# Mutating a minibinder against a Sulfolobaceae peptidase A2 domain-containing protein

The target is a peptidase A2 domain-containing protein from Sulfolobaceae.

Target sequence: MSKERKNTDILVFPFSEIFGNKVPLIDIFIECPSIGSMIKMKGLIDTGSRYTLLDEEKALYCFNNLDSRYHDLAVINGALTKRYLIKIKLGNSELDVPVSLFSLHSLSLPVVPEIILGREDFLEKFIVTLYKSHFITIYLD

Starting binder sequence: SERPPLSPEQGKELAKHIKELLGGRIRRIYVIQDGRVIGDYYIPAEHQDLFNPDSEVSIVDGALRIYDPKTKKEVVLR

Predicted starting complex, target first:
Amino acid sequence: MSKERKNTDILVFPFSEIFGNKVPLIDIFIECPSIGSMIKMKGLIDTGSRYTLLDEEKALYCFNNLDSRYHDLAVINGALTKRYLIKIKLGNSELDVPVSLFSLHSLSLPVVPEIILGREDFLEKFIVTLYKSHFITIYLD
Amino acid sequence: SERPPLSPEQGKELAKHIKELLGGRIRRIYVIQDGRVIGDYYIPAEHQDLFNPDSEVSIVDGALRIYDPKTKKEVVLR
């Protein structure tokens, strides 16, 4: 494959407006073996998070045995925390992403996301731009 | 299936955003809202010369128009 003819595909996600707040949520899909398909999730683009955090209730809904997906240990909020490898679909691309479980309902956010997309395991794989408070753009490949 | 159109305000802001992308090597732009593709713009190789900083960009009724006033060339992508 010649690199000189490769042009980039981009995904553009409008910001979500919820209760007057413009929030950088993007639409992704995660595998959900318990129902035999992928499910749509609202993912928060969060440059303040090193790691990706999946809502614990969603994880329990989708996965019967997360221990079989064990990936490694990470320090999150001062605690040694297990991460699990799950498949995420972004547009037409699929990724294996390490996630930790977290009760996202405990966050004081105007919108409770279903997954927080962190730097090391997700955001650093892409060029991600915020165009004002209008669009999140992700460059594929 | 039918794609919902961008609102006029979204279209206006998206055109400004795409204008900032001119000069890049963009093959395809997907606009995704609520898990649905509401815009899918494939830029053929023969029209890549329209992706230059002097081109005018607009979106009307979900169609992306790129016009180069120097060459008088345009493309309308749906």

All structures and binding effects described here are predicted by computation, and none has been measured.

## Design 1

Problem: Binder Tyr30, in the first strand, forms backbone hydrogen bonds with target Ile10 and Val12 and rests against target Leu11. What does p.Tyr30Arg do?

Solution: The calculation favors it, and this design becomes the parent, the basis for further mutations. Arg30 keeps the same contacts, while binder Asp34 loses both a backbone hydrogen bond and a like-charge approach to target Asp27. Reduced repulsion may help, though the link is indirect.

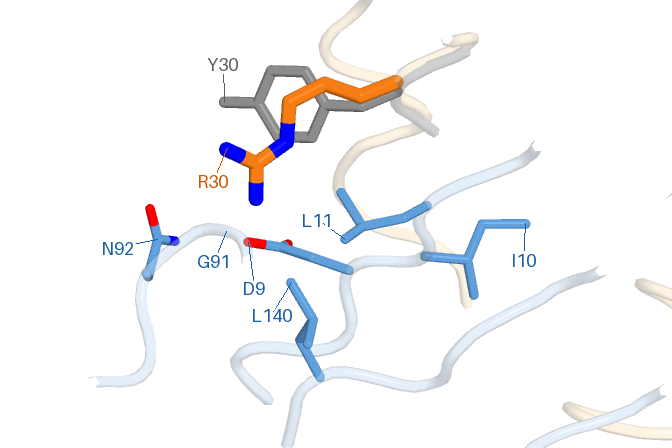
Binder p.Tyr30Arg, with the old side chain gray, the new one orange, and target residues including Ile10, Leu11 and Asn92 blue. Here and below, any dashes link polar atoms that lie close in one sampled model; a bond that most other predictions lack is treated as absent in the text.

## Design 2

Problem: Binder loop residues Leu6 and Gln48 have no stable contact with the target. How do p.Leu6Arg and p.Gln48Arg fare together?

Solution: The pair is strongly disfavored, and the binder can no longer be placed reliably on the target. The parent's contacts do not explain this. One of the arginines may disturb the binder's own fold.

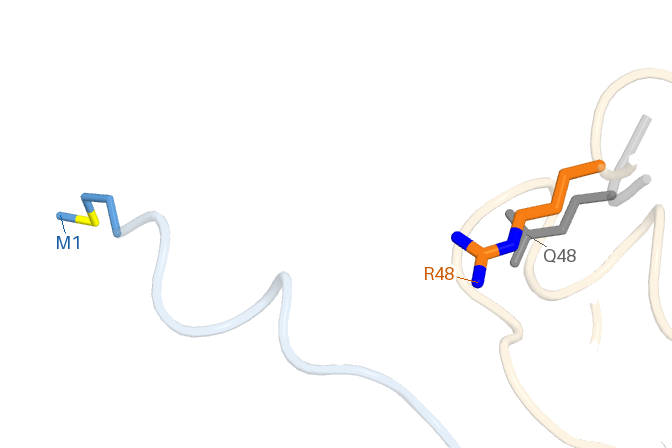
Binder p.Gln48Arg with target Met1.

## Design 3

Problem: Neither Gly24 nor Pro53, both in binder loops, consistently touches the target. What follows from p.Gly24Leu with p.Pro53Lys?

Solution: This design is favored and becomes the parent. Leu24 now lies against target Tyr139, while Lys53 makes no lasting contact. Covering an aromatic ring with a nonpolar side chain is a plausible gain, but neither mutation is tested alone.

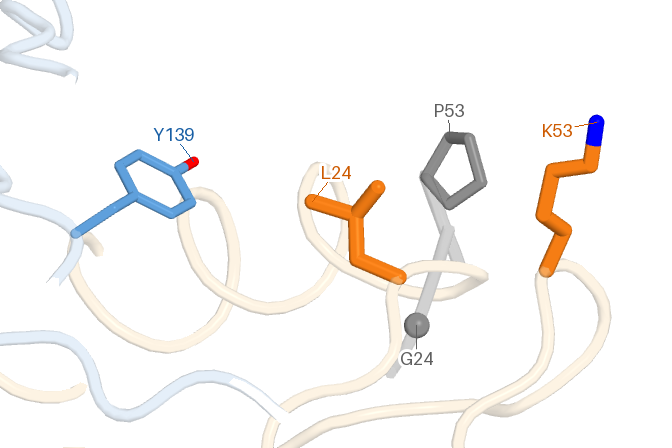
Binder p.Gly24Leu and p.Pro53Lys with target Tyr139.

## Design 4

Problem: Lys72, in the binder's fifth strand, makes no regular target contact. Does p.Lys72Gly matter?

Solution: The calculation is essentially indifferent, and the parent stays. Gly72 is also outside the interface, which suggests that this side chain adds little to predicted binding.

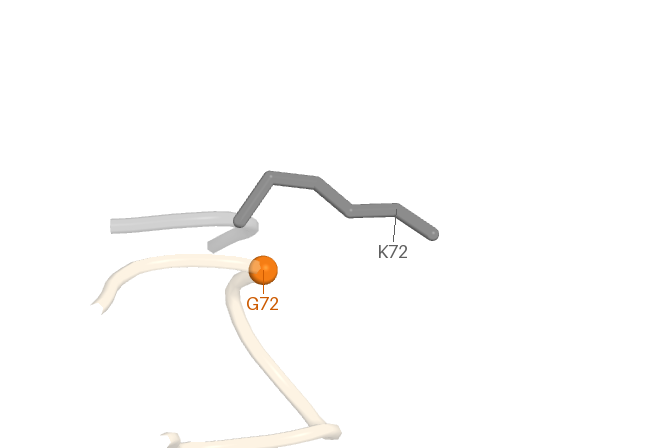
Binder p.Lys72Gly, with no target residue close enough to show.

## Design 5

Problem: In the binder's loops, Ile26 leans on target Ile10, and the Gly35 backbone hydrogen-bonds to target Asp27. What happens with p.Ile26Ser and p.Gly35Tyr?

Solution: The calculation strongly disfavors them and finds no dependable bound arrangement. Serine removes nonpolar bulk, and tyrosine may crowd a turn suited to glycine. Either could be responsible.

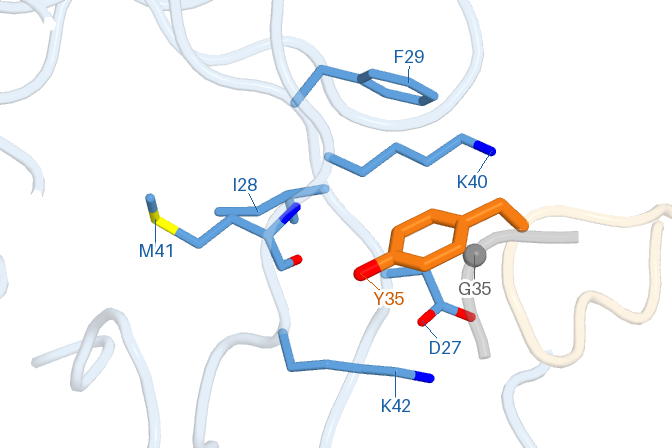
Binder p.Gly35Tyr with target residues including Asp27, Lys40 and Lys42.

## Design 6

Problem: Binder Ala15, in the first helix, and Ile38, in the second strand, lack persistent target contacts. What is the effect of p.Ala15Gly with p.Ile38Val?

Solution: They are disfavored by a wide margin. Neither new residue engages the target, and binder Arg25 loses contact with target Asn7. Glycine tends to destabilize helices and valine fills less space than isoleucine, so a looser fold is a possible cause.

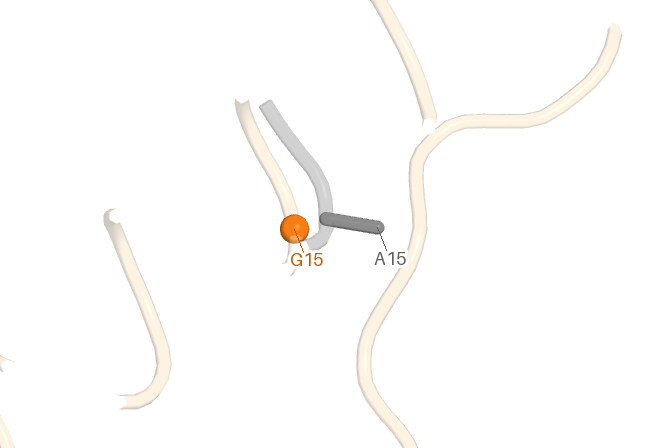
Binder p.Ala15Gly, with no target residue near enough to draw.

## Design 7

Problem: Gln10, in the binder's first helix, grazes target Pro14 and Phe135. How does p.Gln10Glu compare with the parent?

Solution: It is disfavored. Glu10 brushes only target Phe135. Binder Ile32 gains contact with target Leu11, but binder Glu13 loses a hydrogen bond to target His134. A negative charge may sit poorly beside nonpolar residues and one helical turn from another glutamate.

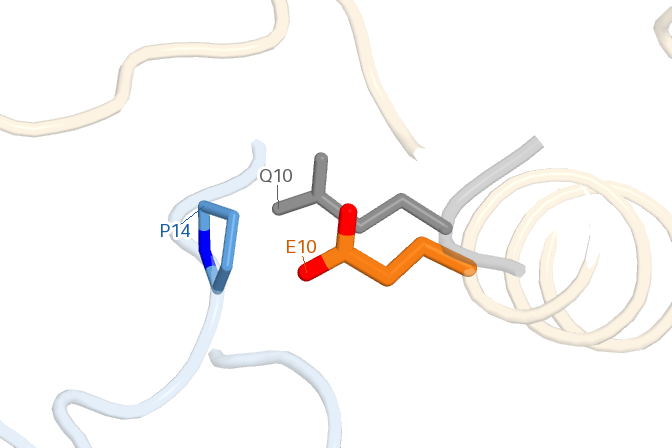
Binder p.Gln10Glu with target Pro14.

## Design 8

Problem: Binder loop residue Pro4 has no lasting target contact. Binder Arg30 pairs its backbone with target Ile10 and Val12, touches Leu11 and, in this parent, hydrogen-bonds to Asn92. What comes of p.Pro4Lys with p.Arg30Tyr?

Solution: The combination is strongly disfavored. Lys4 stays off the interface, and Tyr30 keeps the pairing and packing but lacks the bond to target Asn92. Binder Val31 leaves target Pro14, while binder Ile32 gains target Leu11. This agrees with the preference for arginine in design 1, although Lys4 may contribute.

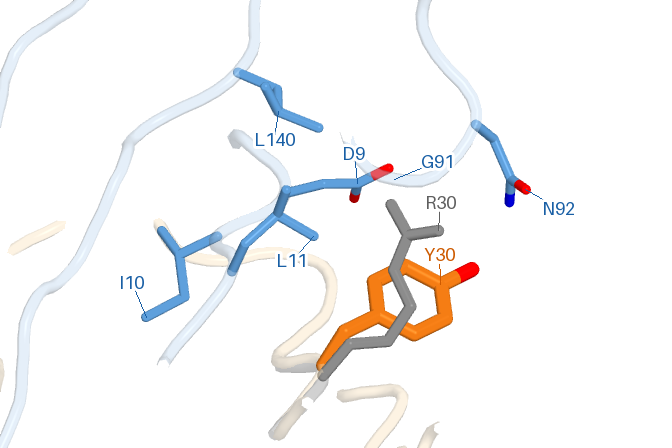
Binder p.Arg30Tyr with target residues including Ile10, Leu11 and Asn92.

## Design 9

Problem: In the binder's first helix, Gly11 has no stable target contact, and Leu21 only skims target Ile10 and Tyr139. What do p.Gly11Gln and p.Leu21Gln bring?

Solution: The calculation favors the pair, making this the parent. Gln21 lies against target Tyr139 and hydrogen-bonds to it, while Gln11 stays clear of the target. Binder Glu13 trades its hydrogen bond to target His134 for one to Tyr131 and a salt bridge with Lys132. Binder Ile32 gains target Leu11, and binder Arg25 loses target Asn7. An amide may suit the partly polar tyrosine, and replacing glycine may steady the helix, but the effects cannot be separated.

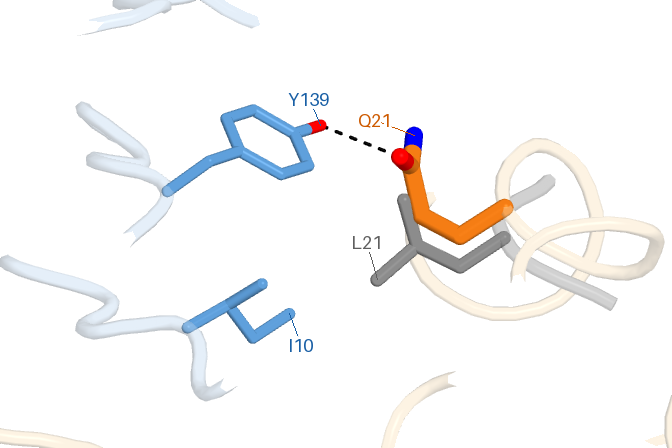
Binder p.Leu21Gln with target Ile10 and Tyr139.

## Design 10

Problem: Binder helix residue Glu13 hydrogen-bonds to target Tyr131, forms a salt bridge with target Lys132 and touches target His134. What does p.Glu13Asp change?

Solution: Aspartate is disfavored. It touches target Tyr131 and hydrogen-bonds to His134, but the salt bridge is gone. The charge is the same, so the shorter reach is the likely cause.

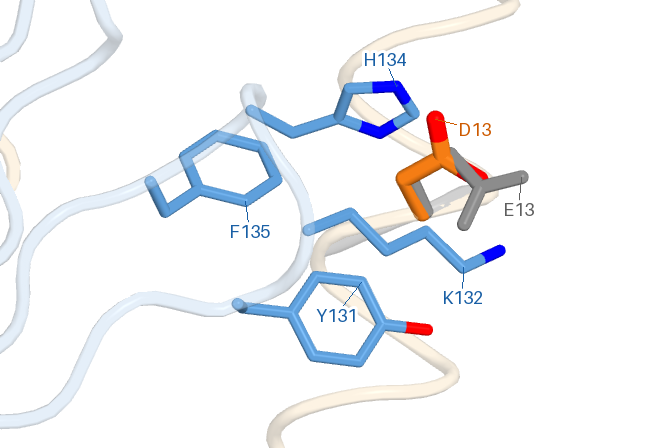
Binder p.Glu13Asp with target Tyr131, Lys132, His134 and Phe135.

## Design 11

Problem: Lys16, in the binder's first helix, makes glancing contact with target Tyr131. How does p.Lys16Trp fare?

Solution: The calculation disfavors it, even though Trp16 settles against target Tyr131. The contacts do not explain the result. Lysine may simply suit this helix position better than a bulky ring does.

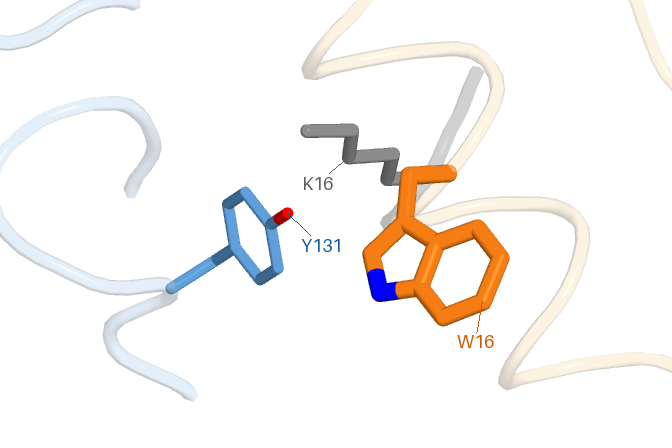
Binder p.Lys16Trp with target Tyr131.

## Design 12

Problem: Binder loop residue Arg27 pairs its backbone with target Thr8 and forms a salt bridge with Asp9. Binder strand residue Ile32 pairs with target Val12 and contacts Leu11 and Phe13. What about p.Arg27Tyr with p.Ile32Met?

Solution: This design is heavily disfavored. Tyr27 keeps the pairing and touches target Asn7 but loses the salt bridge, while Met32 retains isoleucine's partners. Binder Gln21 and Leu24 lose their packing against target Tyr139, as does binder Val31 against target Pro14. The missing charge and the more flexible methionine could both contribute.

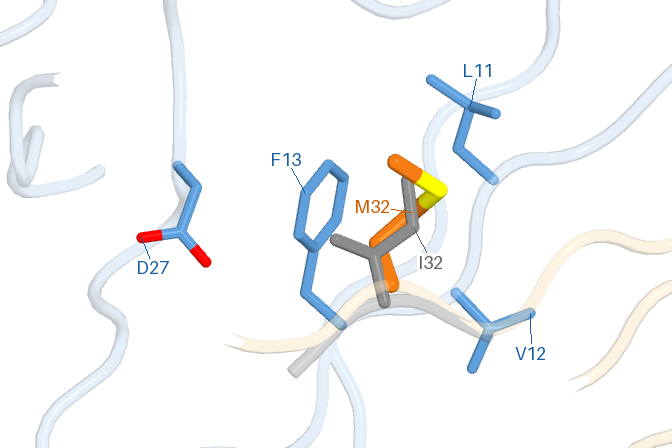
Binder p.Ile32Met with target Leu11, Val12, Phe13 and Asp27.

## Design 13

Problem: Binder helix residue Glu20 just reaches target Tyr131. Binder strand residue Arg28 lies against target Asp9 and pairs with the Ile10 backbone. What results from p.Glu20Ile and p.Arg28His?

Solution: Together they are strongly disfavored. Ile20 rests on target Tyr131 and His28 keeps arginine's contacts, but binder Glu13 loses its salt bridge with target Lys132. That loss, or less positive charge near target Asp9, may outweigh the added packing.

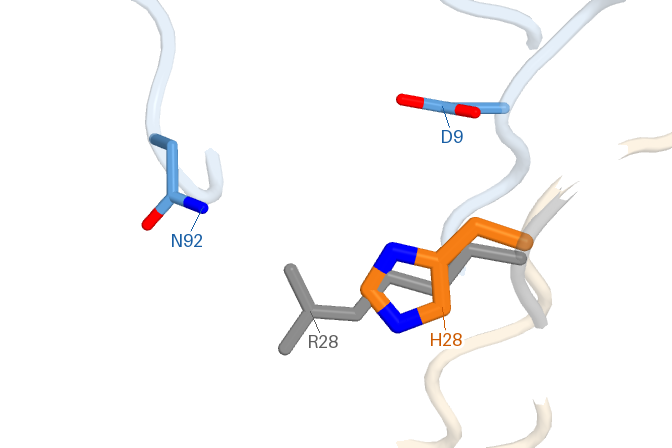
Binder p.Arg28His with target Asp9 and Asn92.

## Design 14

Problem: Binder Arg27 bonds to the backbone of target Thr8 and the carboxylate of Asp9, while binder Arg30 pairs with target Ile10 and Val12 and touches Leu11. How do p.Arg27Leu and p.Arg30Tyr fare?

Solution: The calculation disfavors them sharply. The backbone bonds and target Leu11 contact survive, but the salt bridge goes, as does the packing of binder Gln21 and Val31 against target Tyr139 and Pro14, respectively. New hydrogen bonds join binder Tyr30 to target Asn92 and binder Gly23 to target Arg5. Positive charge along this stretch may matter more than a bond to target Asn92.

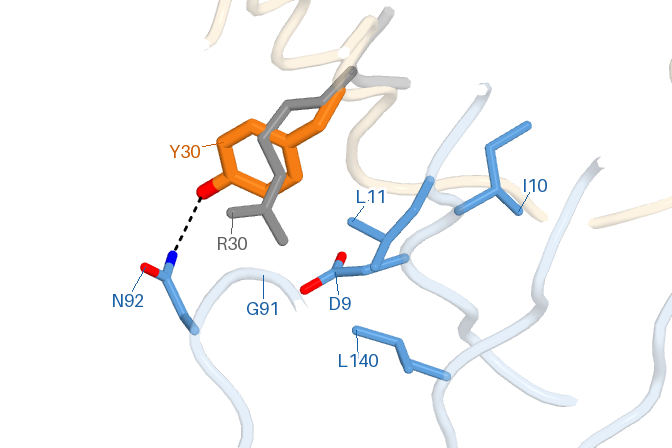
Binder p.Arg30Tyr with target residues including Asp9, Leu11 and Asn92.

## Design 15

Problem: Ile29, in the binder's first strand, sits against target Ile10. What does p.Ile29Tyr do?

Solution: Tyrosine is strongly disfavored, though it still touches target Ile10. Binder His17 now contacts target Thr137 without its hydrogen bond, and binder Gln21 and Leu24 stop packing against target Tyr139. The larger ring probably wedges the neighboring helix out of position.

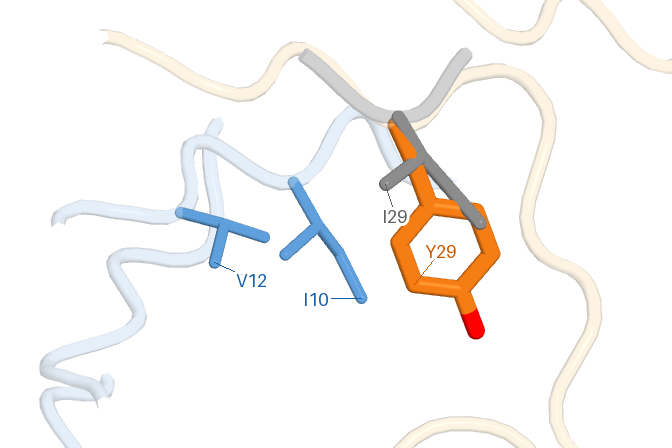
Binder p.Ile29Tyr with target Ile10 and Val12.

## Design 16

Problem: Binder helix residue Leu14 contacts target Phe135, and binder Ile32 meets target Leu11, Phe13 and the Val12 backbone. What follows from p.Leu14Ile with p.Ile32Tyr?

Solution: The pair is disfavored by a large margin, although both positions keep their partners. Binder Glu13 gives up its bonds to target Tyr131 and Lys132 and switches from packing to hydrogen bonding at target His134. Binder Gly35 gains a backbone bond to target Lys40. Isoleucine's branching near the helix backbone, or tyrosine's bulk, may shift the fit.

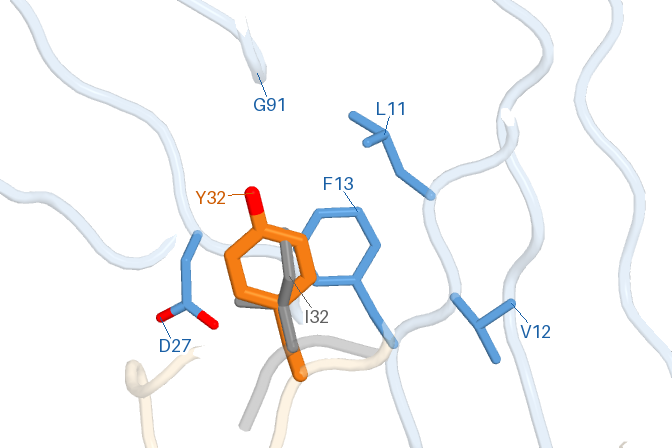
Binder p.Ile32Tyr with target residues including Leu11, Val12 and Phe13.

## Design 17

Problem: Binder loop residue Asp34 makes a backbone hydrogen bond to target Asp27 and a salt bridge with target Lys42. What is the effect of p.Asp34Leu?

Solution: The calculation strongly disfavors it. Leu34 makes neither bond and only brushes target Asp27 and Lys40. This charged patch apparently offers little to a nonpolar side chain.

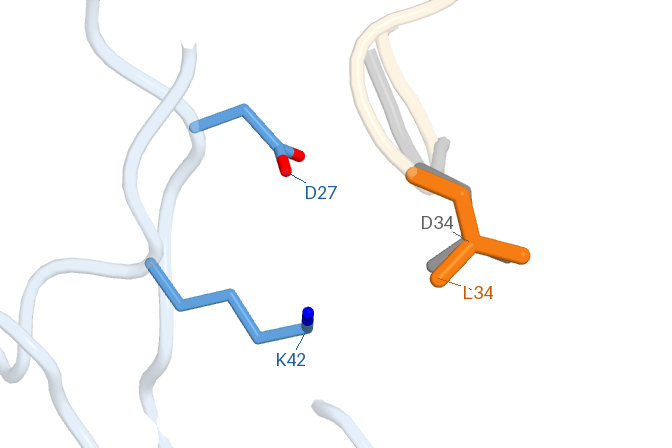
Binder p.Asp34Leu with target Asp27 and Lys42.

## Design 18

Problem: Binder Glu13 engages target Tyr131, Lys132 and His134, and its helix neighbor Leu14 rests on target Phe135. What happens with p.Glu13Asp and p.Leu14Lys?

Solution: They are strongly disfavored, and no reliable model of the complex emerges. Because p.Glu13Asp alone costs less in design 10, Lys14 probably adds to the damage by bringing a charge to a nonpolar contact.

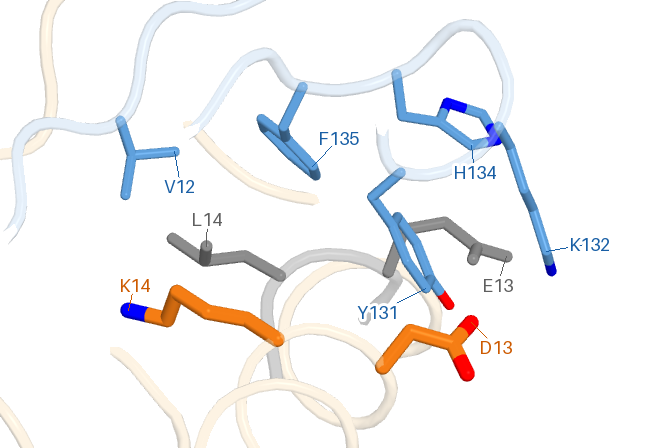
Binder p.Glu13Asp and p.Leu14Lys, laid onto the parent's pose, with target Val12, Tyr131, Lys132, His134 and Phe135.

## What the target wants from a binder

Design 9 is the best overall and is strongly favored over the start by the calculation. It carries p.Gly11Gln, p.Leu21Gln, p.Gly24Leu, p.Tyr30Arg and p.Pro53Lys.

Final binder sequence: SERPPLSPEQQKELAKHIKEQLGLRIRRIRVIQDGRVIGDYYIPAEHQDLFNKDSEVSIVDGALRIYDPKTKKEVVLR

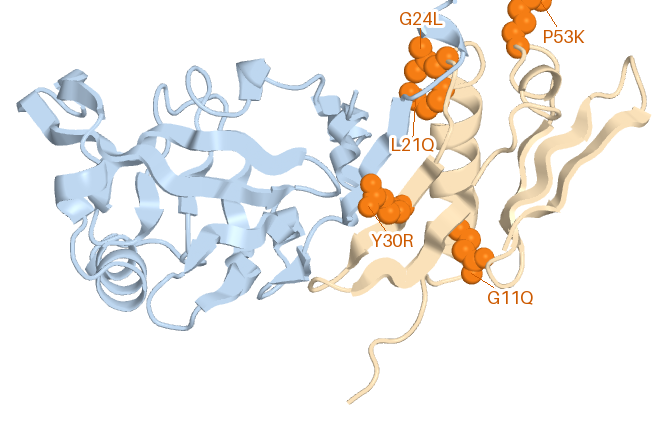
The final complex, with the target pale blue, the binder pale orange and side chains that differ from the start as orange spheres.

The predictions favor a binder whose residues 27 to 32 pair their backbone with target Thr8, Ile10 and Val12. Arginine is preferred over tyrosine at binder position 30, and isoleucine over tyrosine at 29. Paired mutations suggest, less firmly, keeping binder Arg27 and Arg28 near target Asp9, and binder Ile32 against target Leu11 and Phe13. In the following loop, binder Asp34 is favored opposite target Lys42, probably with glycine beside it.

On the binder's helix, the predictions favor a glutamate at 13 that reaches target Lys132, and apparently a leucine at 14 against target Phe135. Binder His17, never mutated, contacts target Tyr131, Phe135 and Thr137. Binder Gln21 and Leu24 cover target Tyr139, though each arrives with a second mutation.

The predictions weigh against losing salt bridges, adding charge beside nonpolar contacts and introducing bulky rings at binder positions 16 or 29. They also suggest caution outside the interface, where mutations may weaken the fold that holds the helix and strand in place.